# Mutating a minibinder against a CENP-V/GFA domain-containing protein

The target was a CENP-V/GFA domain-containing protein from leotiomyceta.

Target sequence: MTSSDNIKTYTGSCHCGFLRYSIDIDLAEPKATKCNCSICLKLNILSLKIEPPSTLTLISPPTKDDPLLGNYTHGSKSIHFYFCKTCGVSAFYEGKYVTLDGTEVYTLNVNAVTLDPDQGIDLRQFKVQYWDGKASNWAAGARDEPYPGGSY

Starting binder: SNIIEQLDEMLFMMYMELDEEEVEVMEEILKIIRKIIKKSGGDIDDPDVQKIIAEILQEIVKIIKELKK

All structures and binding outcomes here were predicted, and none was measured.

## Round 1: p.Met10Tyr + p.Leu18Ile

Computed binding went down from the starting design, which remained the running best. In the binder's first helix, Met10 had packed against target Trp138. Tyrosine also reached target Trp131 and Ala139 and added a hydrogen bond, while Ile18 preserved a backbone bond to target Ser76. These contacts did not explain the decline.

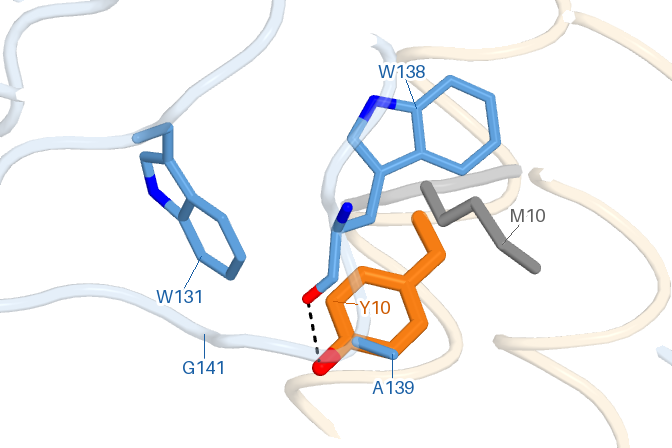
Binder p.Met10Tyr near target Trp131, Trp138 and Ala139, with the old side chain gray, the new one orange and target residues blue. Dashes in these pictures mark polar contacts in a single prediction; the text goes by what most predictions agree on, which may be fewer bonds.

## Round 2: p.Asp8Tyr + p.Glu9Tyr + p.Lys62Arg

This variant ranked level with the running best and was set aside. Both tyrosines broadened the first helix's footprint, Tyr8 reaching target Lys49 and Thr107, and Tyr9 target Cys35 and Gly133. Binder Phe12, however, lost touch with target Tyr97.

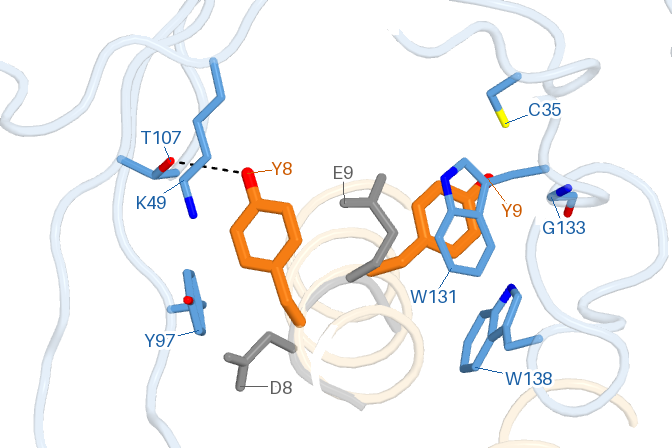
Binder p.Glu9Tyr and p.Asp8Tyr near target Tyr97, Trp131 and Trp138.

## Round 3: p.Tyr15Glu + p.Arg34Met

Predicted binding hardly moved, and neither mutation was kept. Glu15 gave up tyrosine's packing against target Val98 but hydrogen-bonded to target Ser76 and Ser78. In the second helix, Met34 lost arginine's bond to the target Leu100 backbone. Gains and losses may have canceled.

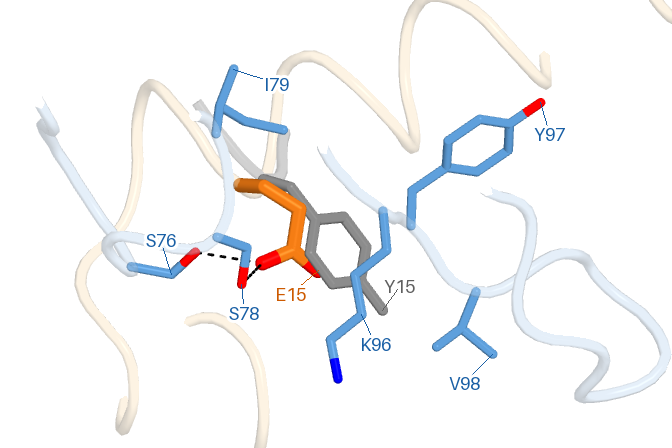
Binder p.Tyr15Glu near target Ser76, Ser78 and Tyr97.

## Round 4: p.Leu18Asn + p.Asp19Met

The pair was predicted to bind far worse and was discarded. In the loop after the first helix, Leu18 had bonded to target Ser76, backbone to backbone, and Asp19 had grazed it. The variant could not be placed reliably, leaving its contacts unknown.

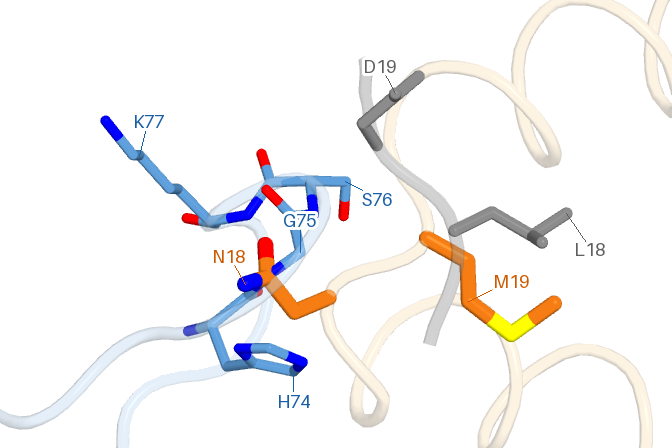
Binder p.Leu18Asn and p.Asp19Met, laid onto the earlier pose, near target Gly75 and Ser76.

## Round 5: p.Asp19Leu + p.Glu20Ile + p.Arg34Ser

By the model, this rejected variant was less likely to bind. Glu20 had rested against target Ser76, and Arg34 against target Asp101, but the new binding arrangement was uncertain. As in round 4, Asp19 had become hydrophobic, perhaps unsuitably for this loop.

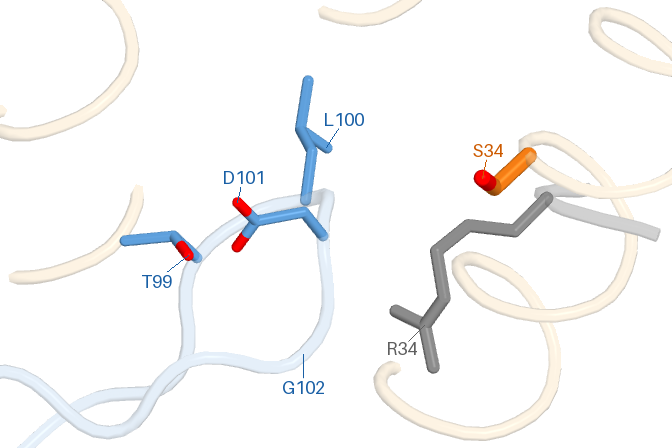
Binder p.Arg34Ser near target Leu100 and Asp101.

## Round 6: p.Leu11Met + p.Arg34Lys

The ranking barely changed, so the running best stood. Met11 covered target Tyr97 and Thr99 as leucine had, and Lys34 retained the bond to the target Leu100 backbone. Both swaps conserved side-chain chemistry, plausibly explaining the tie.

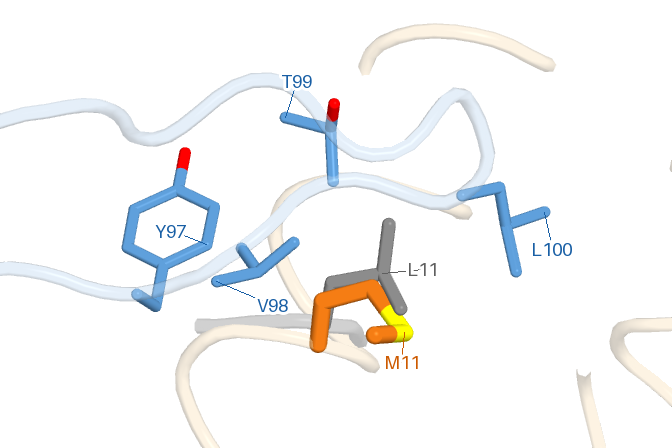
Binder p.Leu11Met near target Tyr97 and Thr99.

## Round 7: p.Glu17Leu + p.Glu27Gly + p.Arg34Lys

Computed binding held steady, and nothing was adopted. Leu17 packed against target Cys37 and Trp138, which glutamate had only brushed. Gly27 gave up a marginal contact with target Val98, and Lys34 again bonded to target Leu100.

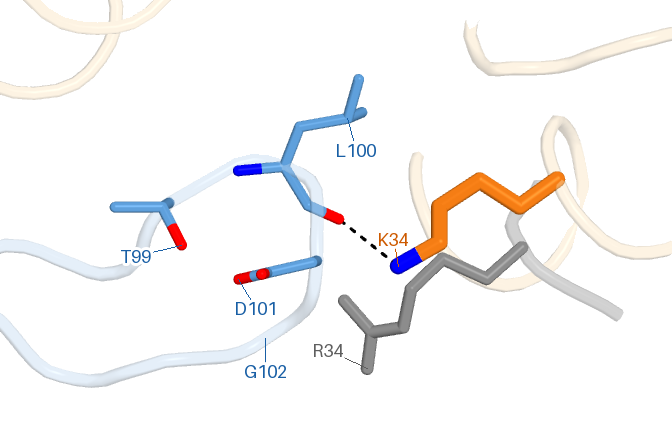
Binder p.Arg34Lys near target Leu100 and Asp101.

## Round 8: p.Phe12Arg + p.Met16Gln + p.Lys62Phe

These mutations were computed to be roughly neutral and were not retained. Arg12 still lay against target Tyr93, Tyr97 and Thr107, though no longer Ile79. Gln16 stayed on target Phe81 and gained His74 and Ile79, while Phe62 left target Ser136. Long polar side chains could apparently supply some of this packing.

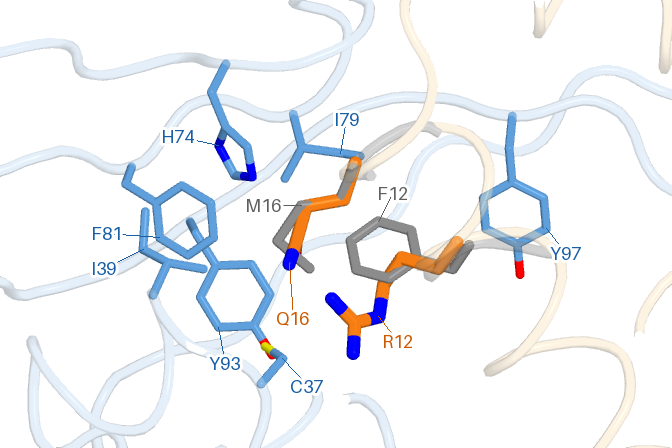
Binder p.Met16Gln and p.Phe12Arg near target Ile79, Phe81 and Tyr93.

## Round 9: p.Glu9Tyr + p.Ile44Leu

Computed binding went up, making this the new running best. Tyr9 kept glutamate's contacts with target Trp131 and Trp138 and added Cys35, while loop residue 44 loosened its contact with target Leu100. An aromatic ring plausibly suited the tryptophans, although Tyr9 had brought no net gain with different partners in round 2.

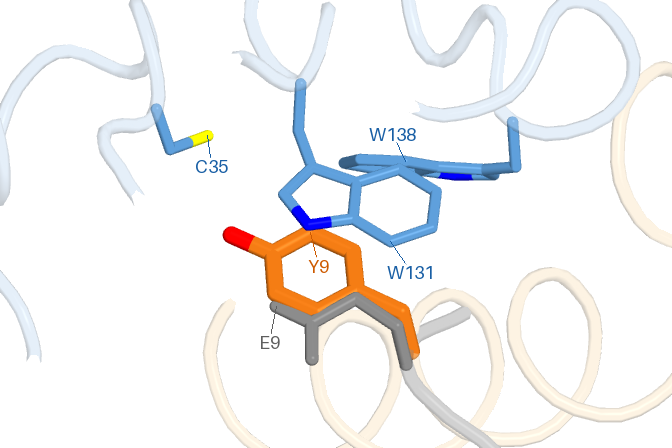
Binder p.Glu9Tyr near target Cys35, Trp131 and Trp138.

## Round 10: p.Glu5Asp + p.Met16Ile + p.Leu18Phe

The variant ranked higher, and all three mutations were carried forward. Position 16 shifted from target Ile39 to Ile79 while holding Phe81, so branched isoleucine may have fitted this hydrophobic patch well. Phe18 maintained the backbone bond to target Ser76, and Asp5 stayed peripheral. Binder Tyr15 also gained a bond to the target Val98 backbone.

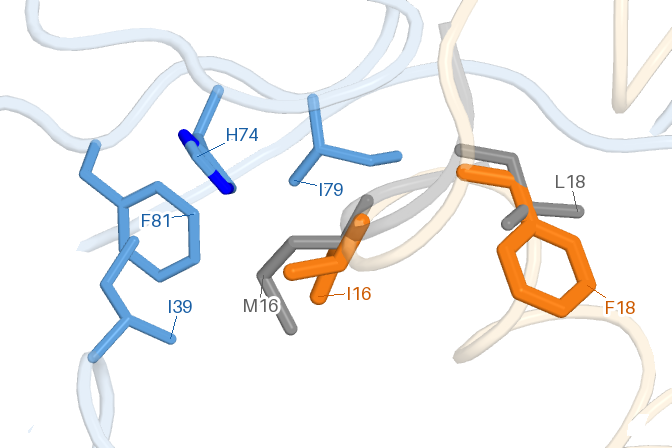
Binder p.Met16Ile and p.Leu18Phe near target Ile79 and Phe81.

## Round 11: p.Leu11Glu + p.Val61Ile

Predicted binding fell sharply, and the pair was dropped. Glu11 lay against target Thr99 and Leu100, like leucine, and added Tyr97 and a hydrogen bond. Ile61 touched target Trp138 as valine had. Burying a charge where leucine and methionine had served may have been costly, though the mutations were not separated.

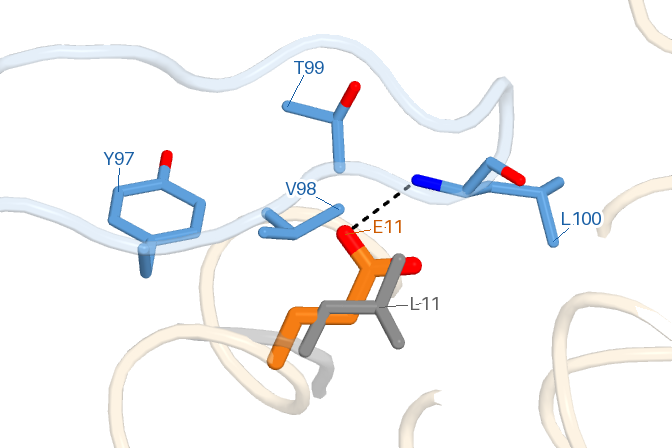
Binder p.Leu11Glu near target Tyr97, Thr99 and Leu100.

## Round 12: p.Ile16Thr + p.Glu20Thr

This pair was computed to be unfavorable and was not kept. The smaller Thr16 held target Phe81 but lost Ile79, and Thr20 scarcely reached target Ser76. Binder Tyr15 also lost backbone bonds, suggesting that the helix's end sat less snugly.

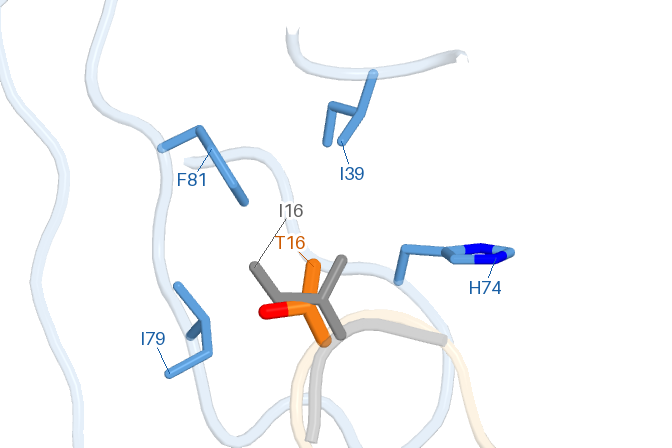
Binder p.Ile16Thr near target Ile79 and Phe81.

## Round 13: p.Asp8Asn + p.Met13Arg + p.Ala54Lys

The trio was predicted to bind better and became the running best. Asn8 moved from target Tyr97 to Thr99 and bonded to the Leu100 backbone. Arg13 kept methionine's contact with target Trp138 but left Cys37. In the third helix, Lys54 bonded to the target Ala139 backbone, where alanine had made no lasting contact. Either new hydrogen bond could have helped.

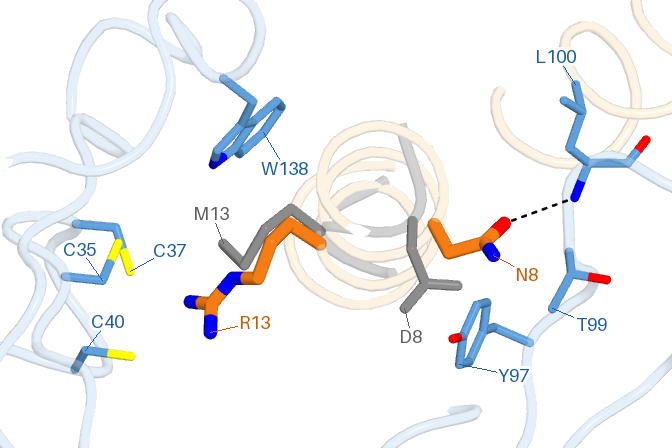
Binder p.Met13Arg and p.Asp8Asn near target Thr99, Leu100 and Trp138.

## Round 14: p.Tyr9Ile + p.Glu17Asn

The variant ranked lower and was abandoned. Ile9 touched target Trp131 but not Trp138, and Asn17 exchanged glutamate's hydrogen bond to target Ser136 for packing against Cys37. Both replacements may have lacked reach.

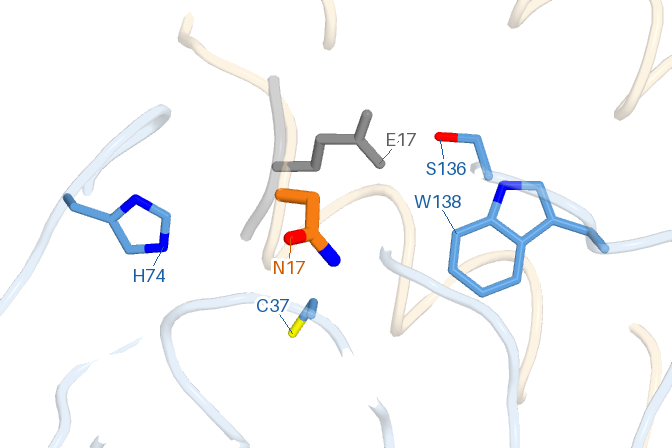
Binder p.Glu17Asn near target Cys37, Ser136 and Trp138.

## Round 15: p.Ile4Val + p.Phe12Gln + p.Tyr15Ile

The model judged this variant much less likely to bind, so the running best stayed. Val4 lost target Leu100, Gln12 lost target Ile79 and Tyr93, and Ile15 lost the bond to target Val98. Other replacements at 12 and 15 had been tolerated, so the combined losses may have mattered.

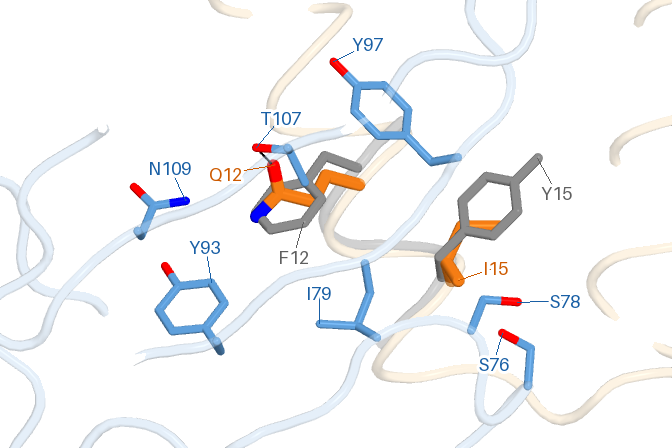
Binder p.Tyr15Ile and p.Phe12Gln near target Ile79, Tyr93 and Tyr97.

## Round 16: p.Met14Leu + p.Glu27Lys

Computed binding rose, and both mutations were adopted. Leu14 only brushed target Trp138, and Lys27, like glutamate, only grazed target Val98. The benefit may have been indirect, since binder Arg13 now packed against target Cys35 and binder Glu17 bonded to target Trp138.

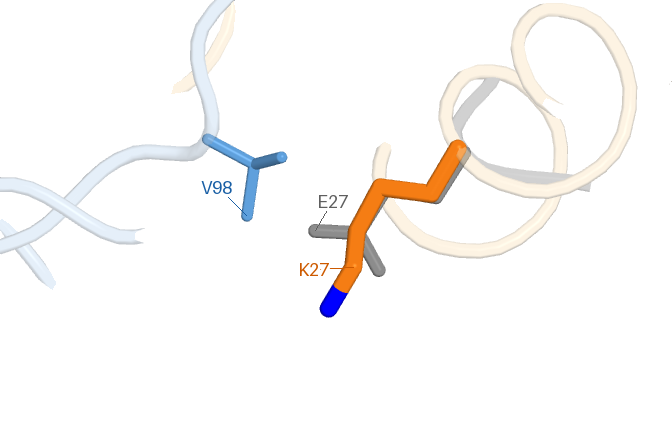
Binder p.Glu27Lys near target Val98.

## Round 17: p.Gln6Asn + p.Asp19Ser + p.Lys39Glu

Predicted binding was essentially unchanged, and the mutations were left behind. Asn6 preserved glutamine's packing against target Trp131, Ser19 remained marginal, and position 39 stayed off the target. The contacts gained in round 16 disappeared without evident cost, weakening that explanation.

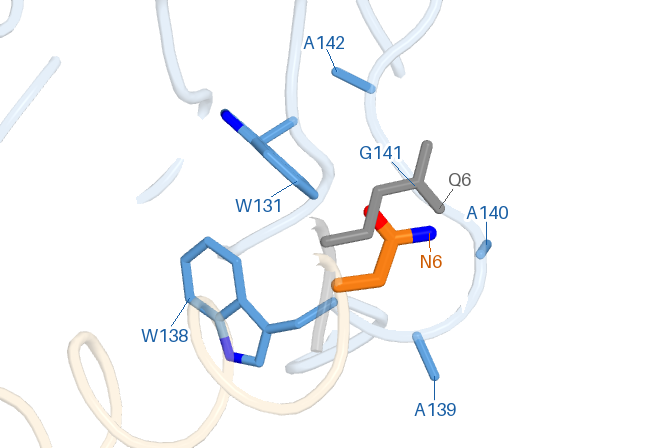
Binder p.Gln6Asn near target Trp131.

## Round 18: p.Arg13Phe + p.Asp19Ser

This pair was computed to be strongly unfavorable and was rejected. Phe13 stayed on target Trp138 but traded Cys35 for Cys37, and binder Lys65 lost packing against target Ser136. Because Ser19 had been tolerated in round 17, the ring at 13 was the likelier cause.

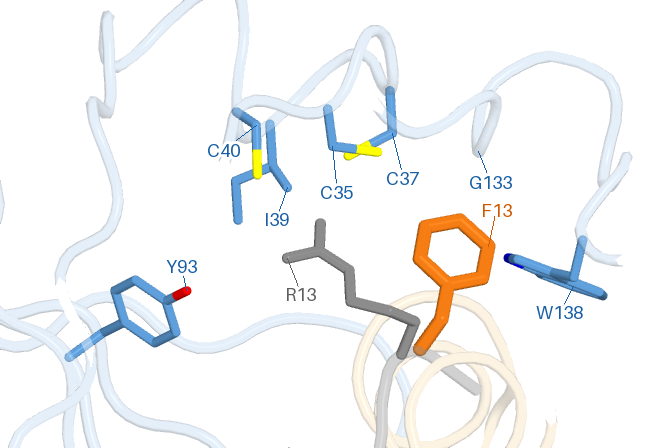
Binder p.Arg13Phe near target Cys35, Cys37 and Trp138.

## Round 19: p.Arg13Tyr + p.Lys27Phe + p.Gln58Asp

The variant ranked far lower and was not adopted. Tyr13 added target Cys37 and Cys40 to arginine's contacts, and Phe27 packed against target Val98. The shorter Asp58 kept glutamine's bond to the target Ala139 backbone but lost those to Ser136 and Trp138. That loss, or another rigid ring at 13, could have been responsible.

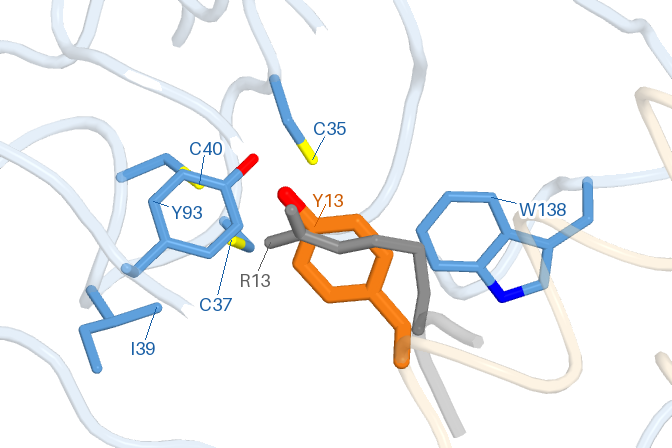
Binder p.Arg13Tyr near target Cys35, Cys37, Cys40 and Trp138.

## The final design

The overall best came from round 16 and combined the mutations of rounds 9, 10, 13 and 16. It was predicted to bind far better than the start, with a confidently modelled interface.

Final binder: SNIIDQLNYMLFRLYIEFDEEEVEVMKEILKIIRKIIKKSGGDLDDPDVQKIIKEILQEIVKIIKELKK

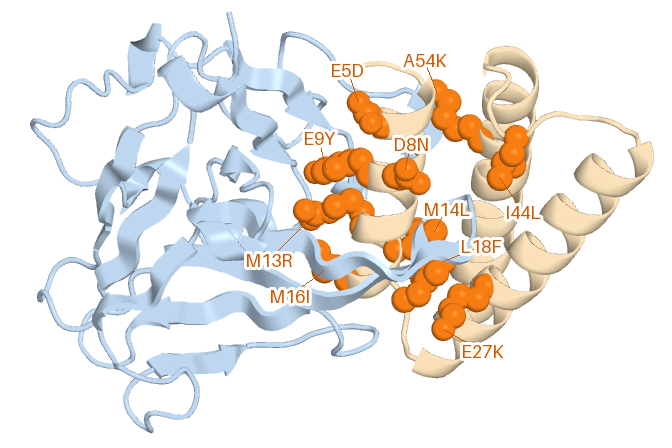
The final complex, with the target pale blue, the binder pale orange and side chains differing from the start as orange spheres.

## What the predictions favored

Mutations always came in groups, so these preferences are inferences. The binder's first helix carried most of the interface. The predictions favored aromatic Tyr9 against target Trp131 and Trp138, hydrophobic Leu11 against target Tyr97, Thr99 and Leu100, and Ile16 against target Ile79 and Phe81. Phe12 and Tyr15 covered target Ile79 and Tyr97, though some polar replacements were tolerated. Position 13 appeared to need a flexible chain, such as arginine or methionine.

Around this packing, the favored design hydrogen-bonded to the target's backbone: binder Asn8 and Arg34 to Leu100, Tyr15 and Phe18 to Ser76, and Gln58 to Ser136, Trp138 and Ala139, with binder Lys54 alongside.

The predictions argued against rings at binder position 13, glutamate at 11, hydrophobic residues at 19, and shorter side chains such as Ile9, Thr16 and Asp58. Extra contacts alone were a poor guide to computed binding.